User: Bacterial ribosomal protein uS15 presents hydrophobic helical side chains among charges of both signs. How can a nanobody cover the greasy part while satisfying the charges?

Target: MTISKERKEEVISEHGAAAGDTGSPEVQIAILTERINGLTEHMRTHRKDYASRRGLLGLVSRRRRLLDYVRGQDPQRYLDIIGKLGIRK

Starting nanobody: QLQLVESGGGLVQPGGSLRLSCEASGSISSIDLMAWYRQAPGKQRELVAWITASGNIDYADSVKGRFTISRDNAKNTVYLQMNSLRPEDTAIYYCAAFYYVGDTISSHWGKGTPVTVSS

The two are predicted to dock like this:
């Protein structure tokens, strides 16, 4: 019997989500920035990897939405995180 | 499978110091961020500090200047040096790893190590 992707995620969610926390907005922005920077570096030397390019664009869009949320809630925290992570306004 | 094991907790007097360790094993090459959280009895779990794979670091305001997060890549271990401890730092301290799986952020949590700061 093969456990489906949905079932595996469900089991992890039930046991790993005790804190109910996939990370605060700042943690999520930091994680996205790590991935964006890695893919950006990858694309410097793999310019025809169109799947990775599409993935990169998706990550950038998601980070922008989280940044907009943080800016709306706490403008000073927004300025702190973008400065810390080197994110252009 | 990723495993996180915390150690270094204990009983300490106010003003004292402790160093927590979190050793990661298994599939650790995919971890984007390691964090320390803490949860006092009857309180919500709160973020204490985090360090990214590239070395970016941040702290909760309540611990800035007293706590230092660091990483030993050779040992796949993240540390939390806690100085000038106060009774309000009493909590169970959890190590967490955050990483992407496809489009979804996933996390893995250690079992926690208790820290008690009291006379």
């Amino acid at each position: 019997m093969t456990i489906s992707k949905e079932r595996k995620e469900e089991v992890i969610s039930e046991h790993g989500a005790a804190a109910g926390d996939t990370g605060s907005p700042e943690v999520q922005i930091a994680i996205l920035t790590e991935r964006i920077n890695g893919l950006t570096e990858h694309m410097r030397t793999h310019r025809k990897d169109y799947a990775s390019r599409r993935g990169l664009l998706g990550l950038v869009s998601r980070r922008r939405r989280l940044l907009d949320y943080v800016r709306g809630q706490d403008p000073q925290r927004y300025l702190d995180i973008i400065g810390k992570l080197g994110i252009r306004k | 499978q990723l495993q996180l094991v915390e150690s270094g907790g204990g009983l300490v007097q106010p003003g004292g110091s402790l160093r927590l360790s979190c050793e990661a094993s298994g599939s650790i090459s995919s971890i984007d961020l390691m964090a320390w959280y803490r949860q006092a009895p009857g309180k919500q779990r709160e973020l204490v500090a985090w360090i990214t794979a590239s070395g970016n670091i941040d702290y909760a305001d309540s611990v800035k200047g007293r706590f230092t997060i660091s990483r030993d890549n050779a040992k796949n271990t993240v540390y939390l040096q806690m100085n000038s401890l106060r009774p309000e730092d009493t909590a169970i301290y959890y190590c967490a790893a955050f990483y992407y799986v496809g489009d979804t952020i996933s996390s893995h949590w250690g079992k926690g190590t208790p820290v008690t700061v009291s006379s």

Reply: Substitutions probe that balance. All structures and binding effects here are computed, not observed. Numbering is sequential along each chain, without an antibody scheme, and residues belong to the binder unless marked as the target's.

User: What's the verdict on A53G, F98R and V101E? Ala53 grazes target Glu34, Phe98 rests on target Thr22, Gly23, Val27 and Ile31, and Val101 has no steady partner.

Reply: Favorable: predicted binding is stronger, making this the working design. Arg98 retains target Val27 and Ile31 and hydrogen-bonds to target Thr22's backbone, so its long stem and polar tip may suit this boundary. Gly53 and Glu101 add no contacts, while Tyr100 gains a backbone hydrogen bond to target Arg35. No substitution earns sole credit.

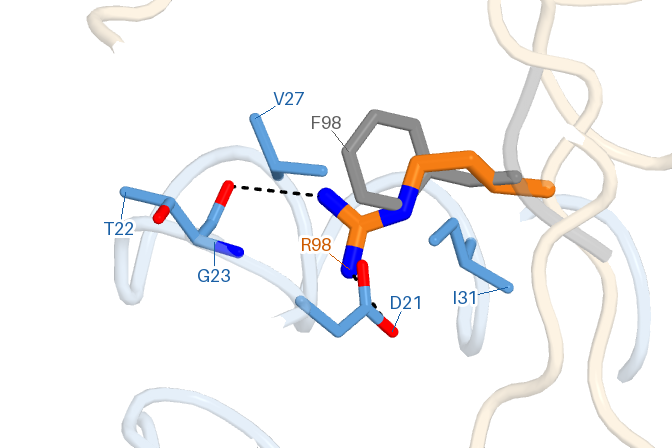
F98R beside target Thr22, Val27 and Ile31, with the old side chain gray, the new orange and target residues blue. The close-ups each come from a single predicted structure, whose polar contacts are dashed; some don't hold up in repeat predictions, and the text doesn't count them.

User: Is S54N with I105A an upgrade or a downgrade? Ser54 hydrogen-bonds to target Glu34; Ile105 touches target Gln28 and Ile31.

Reply: A large predicted downgrade, with no reliable binding arrangement. Asparagine may misplace the hydrogen bond, and alanine covers less hydrophobic surface.

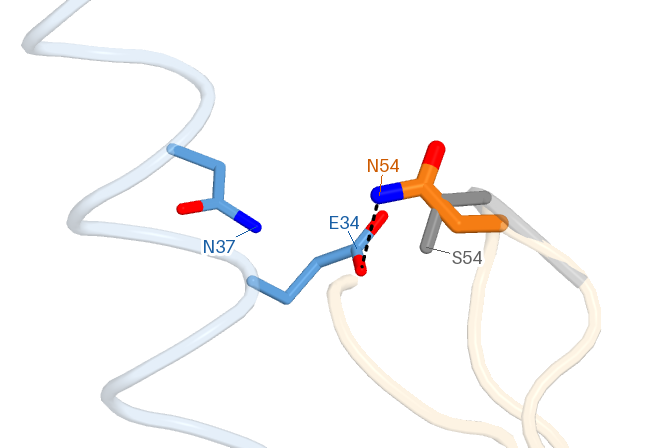
S54N near target Glu34 and Asn37.

User: Does the I57T, Y99R, S106I variant lose affinity? Ile57 brushes target Lys84, Tyr99 brushes target Ile31 and Arg35, and Ser106 makes no lasting contact.

Reply: No, it gains predicted affinity and becomes the working design. The binder shifts: Thr57's backbone hydrogen-bonds to target Lys84, Trp50 reaches target Ile81, and Arg98 switches to target Asp21's backbone. Arg99 and Ile106 offer little contact, so the benefit may come from reseating.

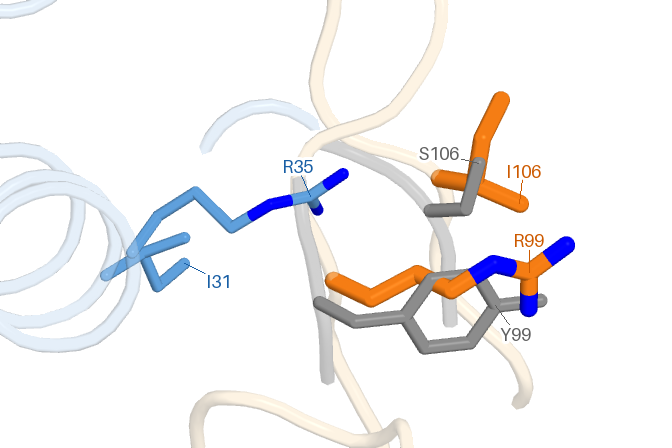
Y99R and S106I with target Ile31 and Arg35.

User: Is T57L with R98P worse than the working design? Thr57 bonds to target Lys84, and Arg98 contacts target Asp21 and Ile31.

Reply: Yes, it is predicted to be far worse and cannot be placed confidently. Proline lacks arginine's hydrogen-bond donors and may distort CDR3.

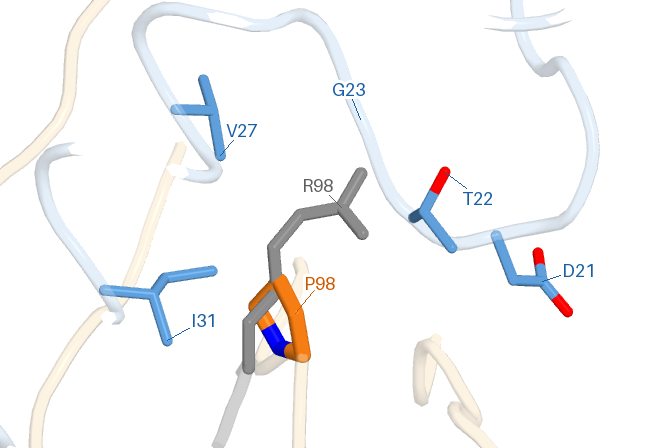
R98P overlaid on the earlier pose, near target Asp21 and Ile31.

User: How do D32G, T57L and R99G change affinity? Asp32 forms a salt bridge with target Arg35, Thr57 bonds to target Lys84, and Arg99 skims target Ile31.

Reply: They are expected to lower it sharply. Leu57 keeps the backbone bond, but Gly32 loses the salt bridge, and a shift removes some Trp50 and Ile105 packing. The missing charge and more flexible loops could both contribute.

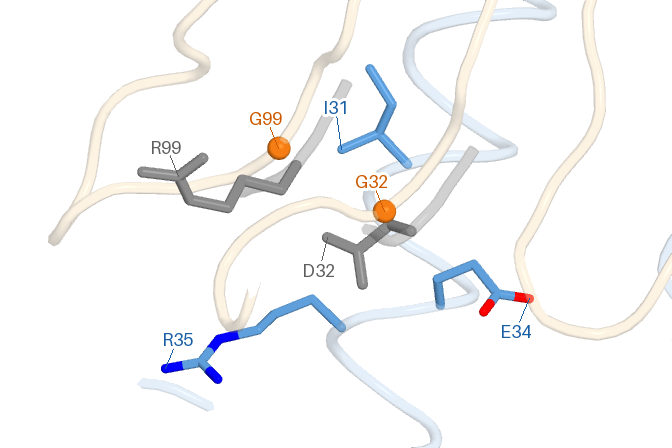
D32G and R99G near target Ile31, Glu34 and Arg35.

User: Can you tell me how binding shifts with W50V, Y100Q and S107Y? Trp50 covers target Ala30, Ile81, Lys84 and Leu85. Tyr100 touches target Leu32 and Leu59 and hydrogen-bonds to target Arg35 and Arg62. Ser107 bonds to target Asp21's backbone.

Reply: Predicted binding shifts far downward, without a dependable pose. Valine probably cannot fill tryptophan's space, and Tyr107 may crowd the target loop.

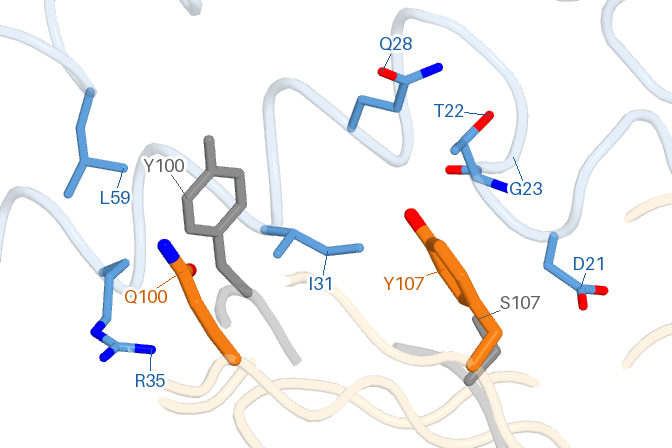
Y100Q and S107Y on the earlier pose, with target Asp21, Arg35 and Leu59.

User: What's the verdict on D32I, N56E and Y100V? Asp32 pairs with target Arg35, Asn56 touches target Leu85, and Tyr100 reaches target Leu59 and Arg62.

Reply: Unfavorable: computed binding is much weaker and the placement uncertain. Removing a salt bridge while putting charge beside a leucine plausibly mismatches both spots.

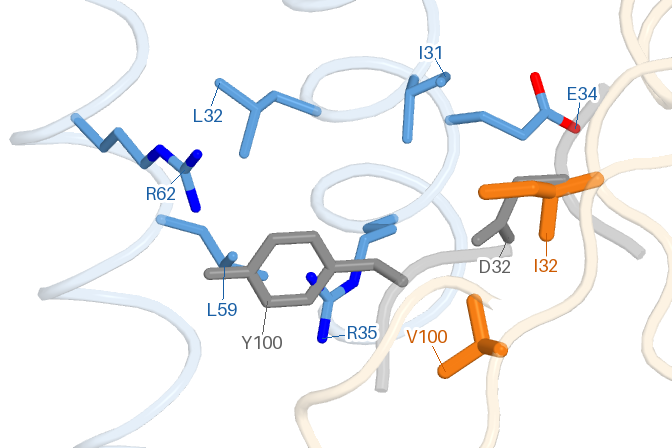
Y100V and D32I near target Ile31, Arg35 and Arg62.

User: Are W50V, N56V and T57Y an upgrade or a downgrade? The original residues gather around target Lys84 and Leu85.

Reply: A steep modelled downgrade, with no convincing complex. Shrinking Trp50 while enlarging Thr57 may spoil CDR2's fit.

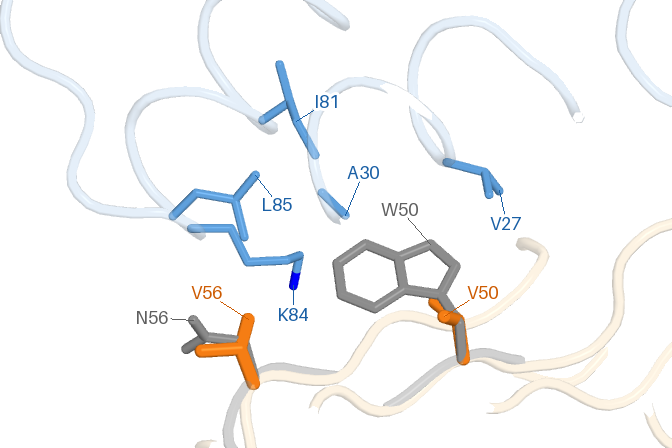
W50V and N56V on the earlier pose, near target Ala30, Ile81 and Leu85.

User: Does D58E with G102L lose affinity? Asp58 forms a salt bridge with target Lys84; Gly102 has no regular partner.

Reply: Yes, predicted affinity drops heavily and the pose is unresolved. Glutamate preserves the charge, so its extra length or the loss of glycine's flexibility may be responsible.

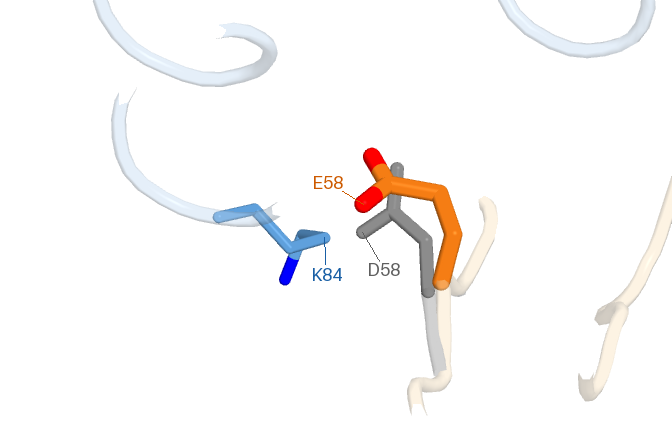
D58E on the earlier pose, beside target Lys84.

User: Is the G53S, D58N, Y100L variant worse than the working design? Gly53 grazes target Glu34, Asp58 pairs with target Lys84, and Tyr100 contacts target Leu32, Arg35, Leu59 and Arg62.

Reply: Yes, far worse by prediction, with no trustworthy placement. Neutralizing Asp58 is one possible cause, though the three effects are entangled.

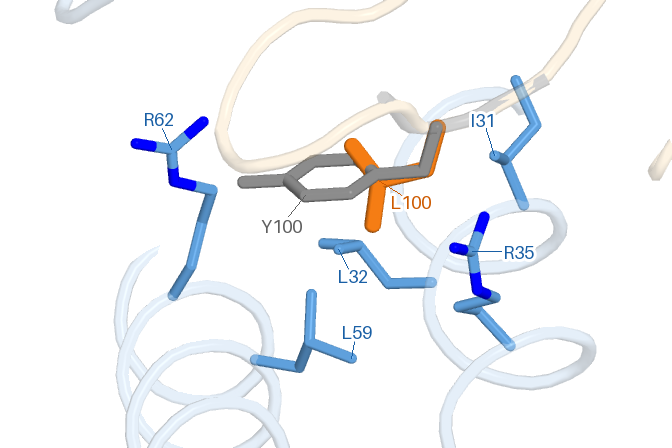
Y100L on the earlier pose, near target Leu32, Arg35 and Arg62.

User: How do W50L and Y100T change affinity? Trp50 lies against target Ala30 and Ile81, and Tyr100 against target Leu32 and Leu59.

Reply: They greatly lower expected affinity, leaving the geometry unclear. Leucine is hydrophobic but probably cannot reproduce tryptophan's broad, flat surface.

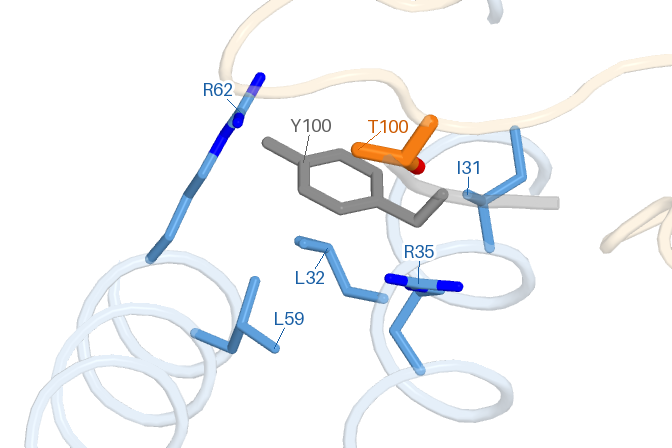
Y100T near target Leu32, Leu59 and Arg62.

User: How does binding shift, if at all, with D32L and L33V? Asp32 pairs with target Arg35; Leu33 covers target Val27 and Ile31.

Reply: Strongly downward in the predictions, with no settled pose. Leucine cannot form the salt bridge, and valine may fall short of the hydrophobic patch.

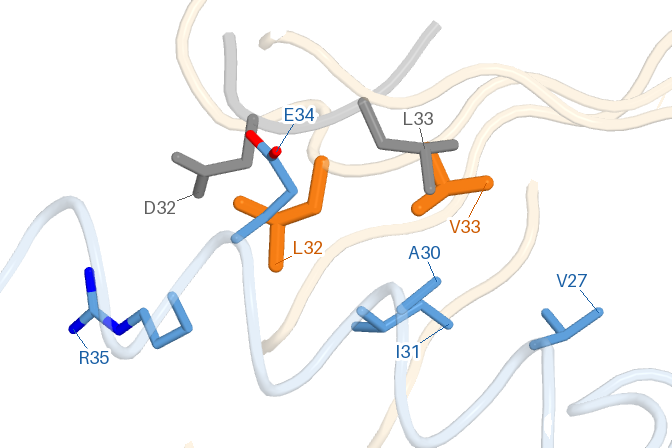
D32L and L33V near target Val27, Ile31 and Arg35.

User: What's the verdict on D32E, T52N and D58A? The aspartates pair with target Arg35 and Lys84, and Thr52 hydrogen-bonds to target Glu34.

Reply: Unfavorable: much weaker predicted binding, without reliable contacts. Ala58 removes a charge, and the longer replacements may misalign their polar groups.

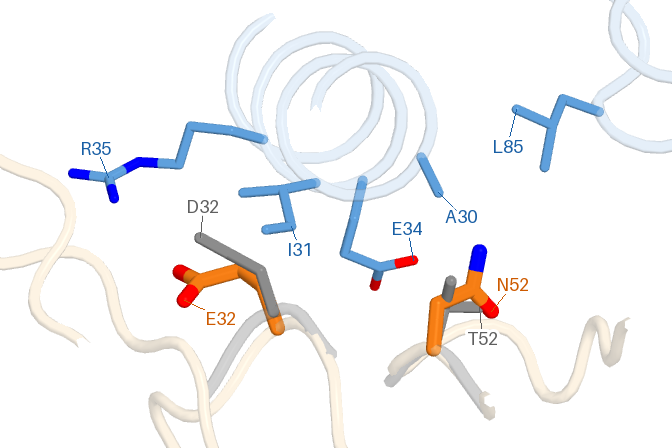
D32E and T52N on the earlier pose, near target Glu34 and Arg35.

User: Is Y100L with D103G an upgrade or a downgrade? Tyr100 contacts target Leu32, Arg35, Leu59 and Arg62; Asp103's backbone hydrogen-bonds to target Arg62.

Reply: A predicted upgrade, and the new working design. Leu100 gives up tyrosine's other partners but keeps its backbone bond to target Arg35 and nestles against that residue. Gly103 keeps its backbone bond too. The binder shifts, and Arg98 gains a salt bridge with target Asp21, which may explain the gain. Tyrosine thus appears dispensable, at least alongside Gly103.

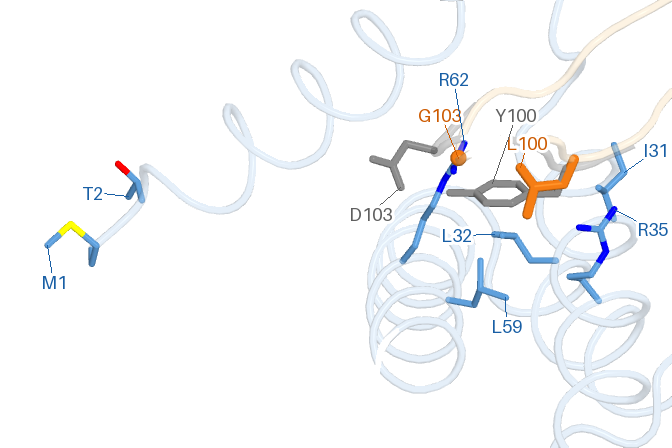
Y100L and D103G near target Arg35, Leu59 and Arg62.

User: Does the T52N, N56F, L100K variant lose affinity? The original residues meet target Glu34, Leu85 and Arg35, respectively.

Reply: Yes, the computed loss is large, and no clear pose emerges. Lysine may repel the target's arginines, while the others may crowd CDR2.

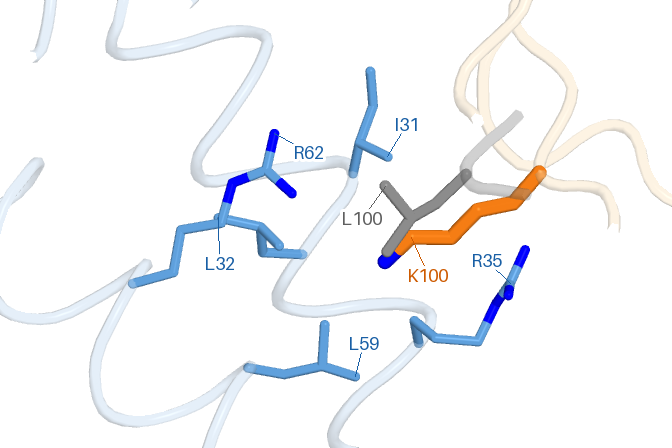
L100K on the earlier pose, near target Arg35 and Arg62.

User: Is the T52K, S54K, D58W variant worse than the working design? Thr52 and Ser54 hydrogen-bond to target Glu34; Asp58 pairs with target Lys84.

Reply: Yes, much worse as modelled, with uncertain placement. Lysines complement glutamate's charge but may be too long here, and tryptophan forfeits the salt bridge.

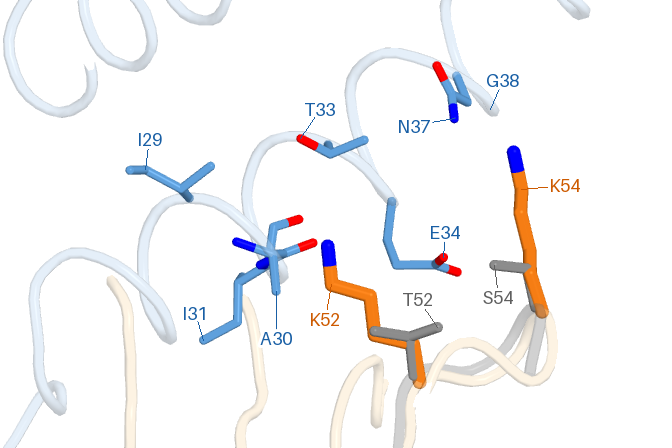
T52K and S54K on the earlier pose, around target Glu34 and Asn37.

User: How do G53S, R98Y and I106T change affinity? Gly53 skims target Glu34, Arg98 engages target Asp21 and Ile31, and Ile106 has no steady contact.

Reply: They lower predicted affinity substantially. The binder sits differently, with Tyr98 hydrogen-bonding to target Gln76 and touching target Leu79. Losing arginine's salt bridge may release the earlier arrangement.

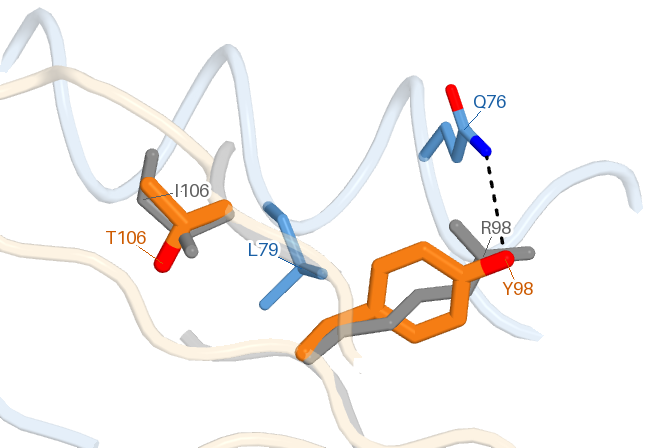
R98Y and I106T with target Gln76 and Leu79, the old binder overlaid on the new pose.

User: Can you tell me how binding shifts with G103S and S107G? Gly103's backbone bonds to target Arg62, and Ser107 bonds to target Asp21's backbone.

Reply: It is predicted to fall steeply, with no credible pose. Gly107 lacks a hydroxyl for hydrogen bonding, and Ser103 may restrict the loop.

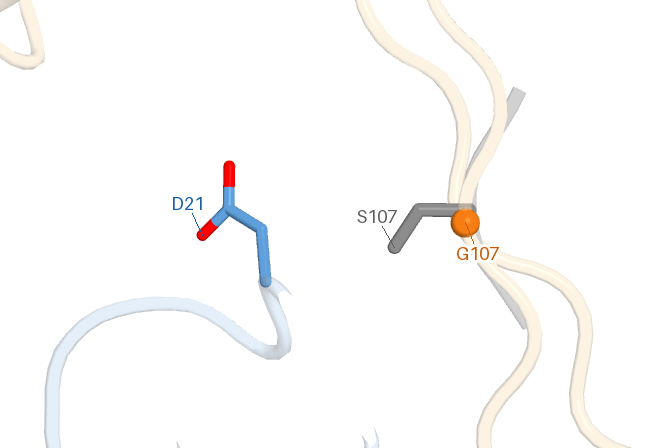
S107G on the earlier pose, beside target Asp21.

User: What's the verdict on W50I with L100E? Trp50 covers target Ala30, Ile81 and Lys84; Leu100 leans on target Arg35.

Reply: Unfavorable: expected binding is far weaker and the complex poorly defined. Any attraction between glutamate and target Arg35 apparently cannot offset the lost packing.

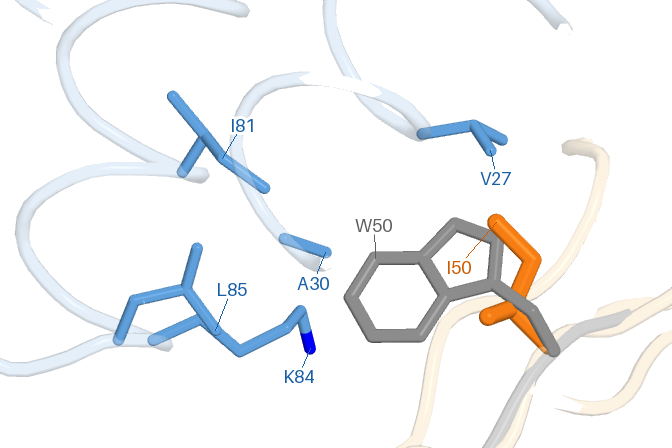
W50I on the earlier pose, near target Ala30, Ile81 and Lys84.

User: Which design is best overall?

Reply: The one carrying A53G, I57T, F98R, Y99R, Y100L, V101E, D103G and S106I, predicted to bind far better than the start: QLQLVESGGGLVQPGGSLRLSCEASGSISSIDLMAWYRQAPGKQRELVAWITGSGNTDYADSVKGRFTISRDNAKNTVYLQMNSLRPEDTAIYYCAARRLEGGTIISHWGKGTPVTVSS

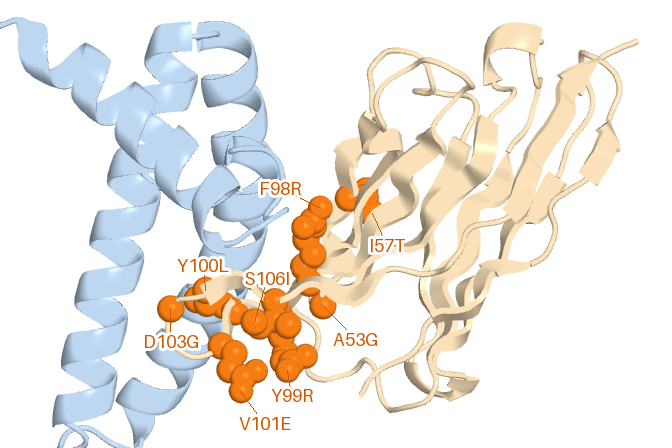
The final complex, with the target pale blue, the binder pale orange and changed side chains as orange spheres.

User: What does this target want from a binder?

Reply: The predictions favor a hydrophobic center, with Leu33 and Ile105 around target Ile31 and broad Trp50 over target Ala30 and Ile81. Around it they favor matched charges: Asp32, Asp58 and Arg98 against target Arg35, Lys84 and Asp21, respectively. Small hydroxyl side chains suit positions 52 and 54, beside target Glu34, and position 107, beside target Asp21. Leu100 and Gly103 together suit the loop whose backbone meets the target's arginines.

They disfavor shrinking the central hydrophobic residues, removing or lengthening the paired aspartates, replacing Arg98 with proline or tyrosine, and enlarging residues 52 and 54. Because every variant combines substitutions, these preferences remain inferences.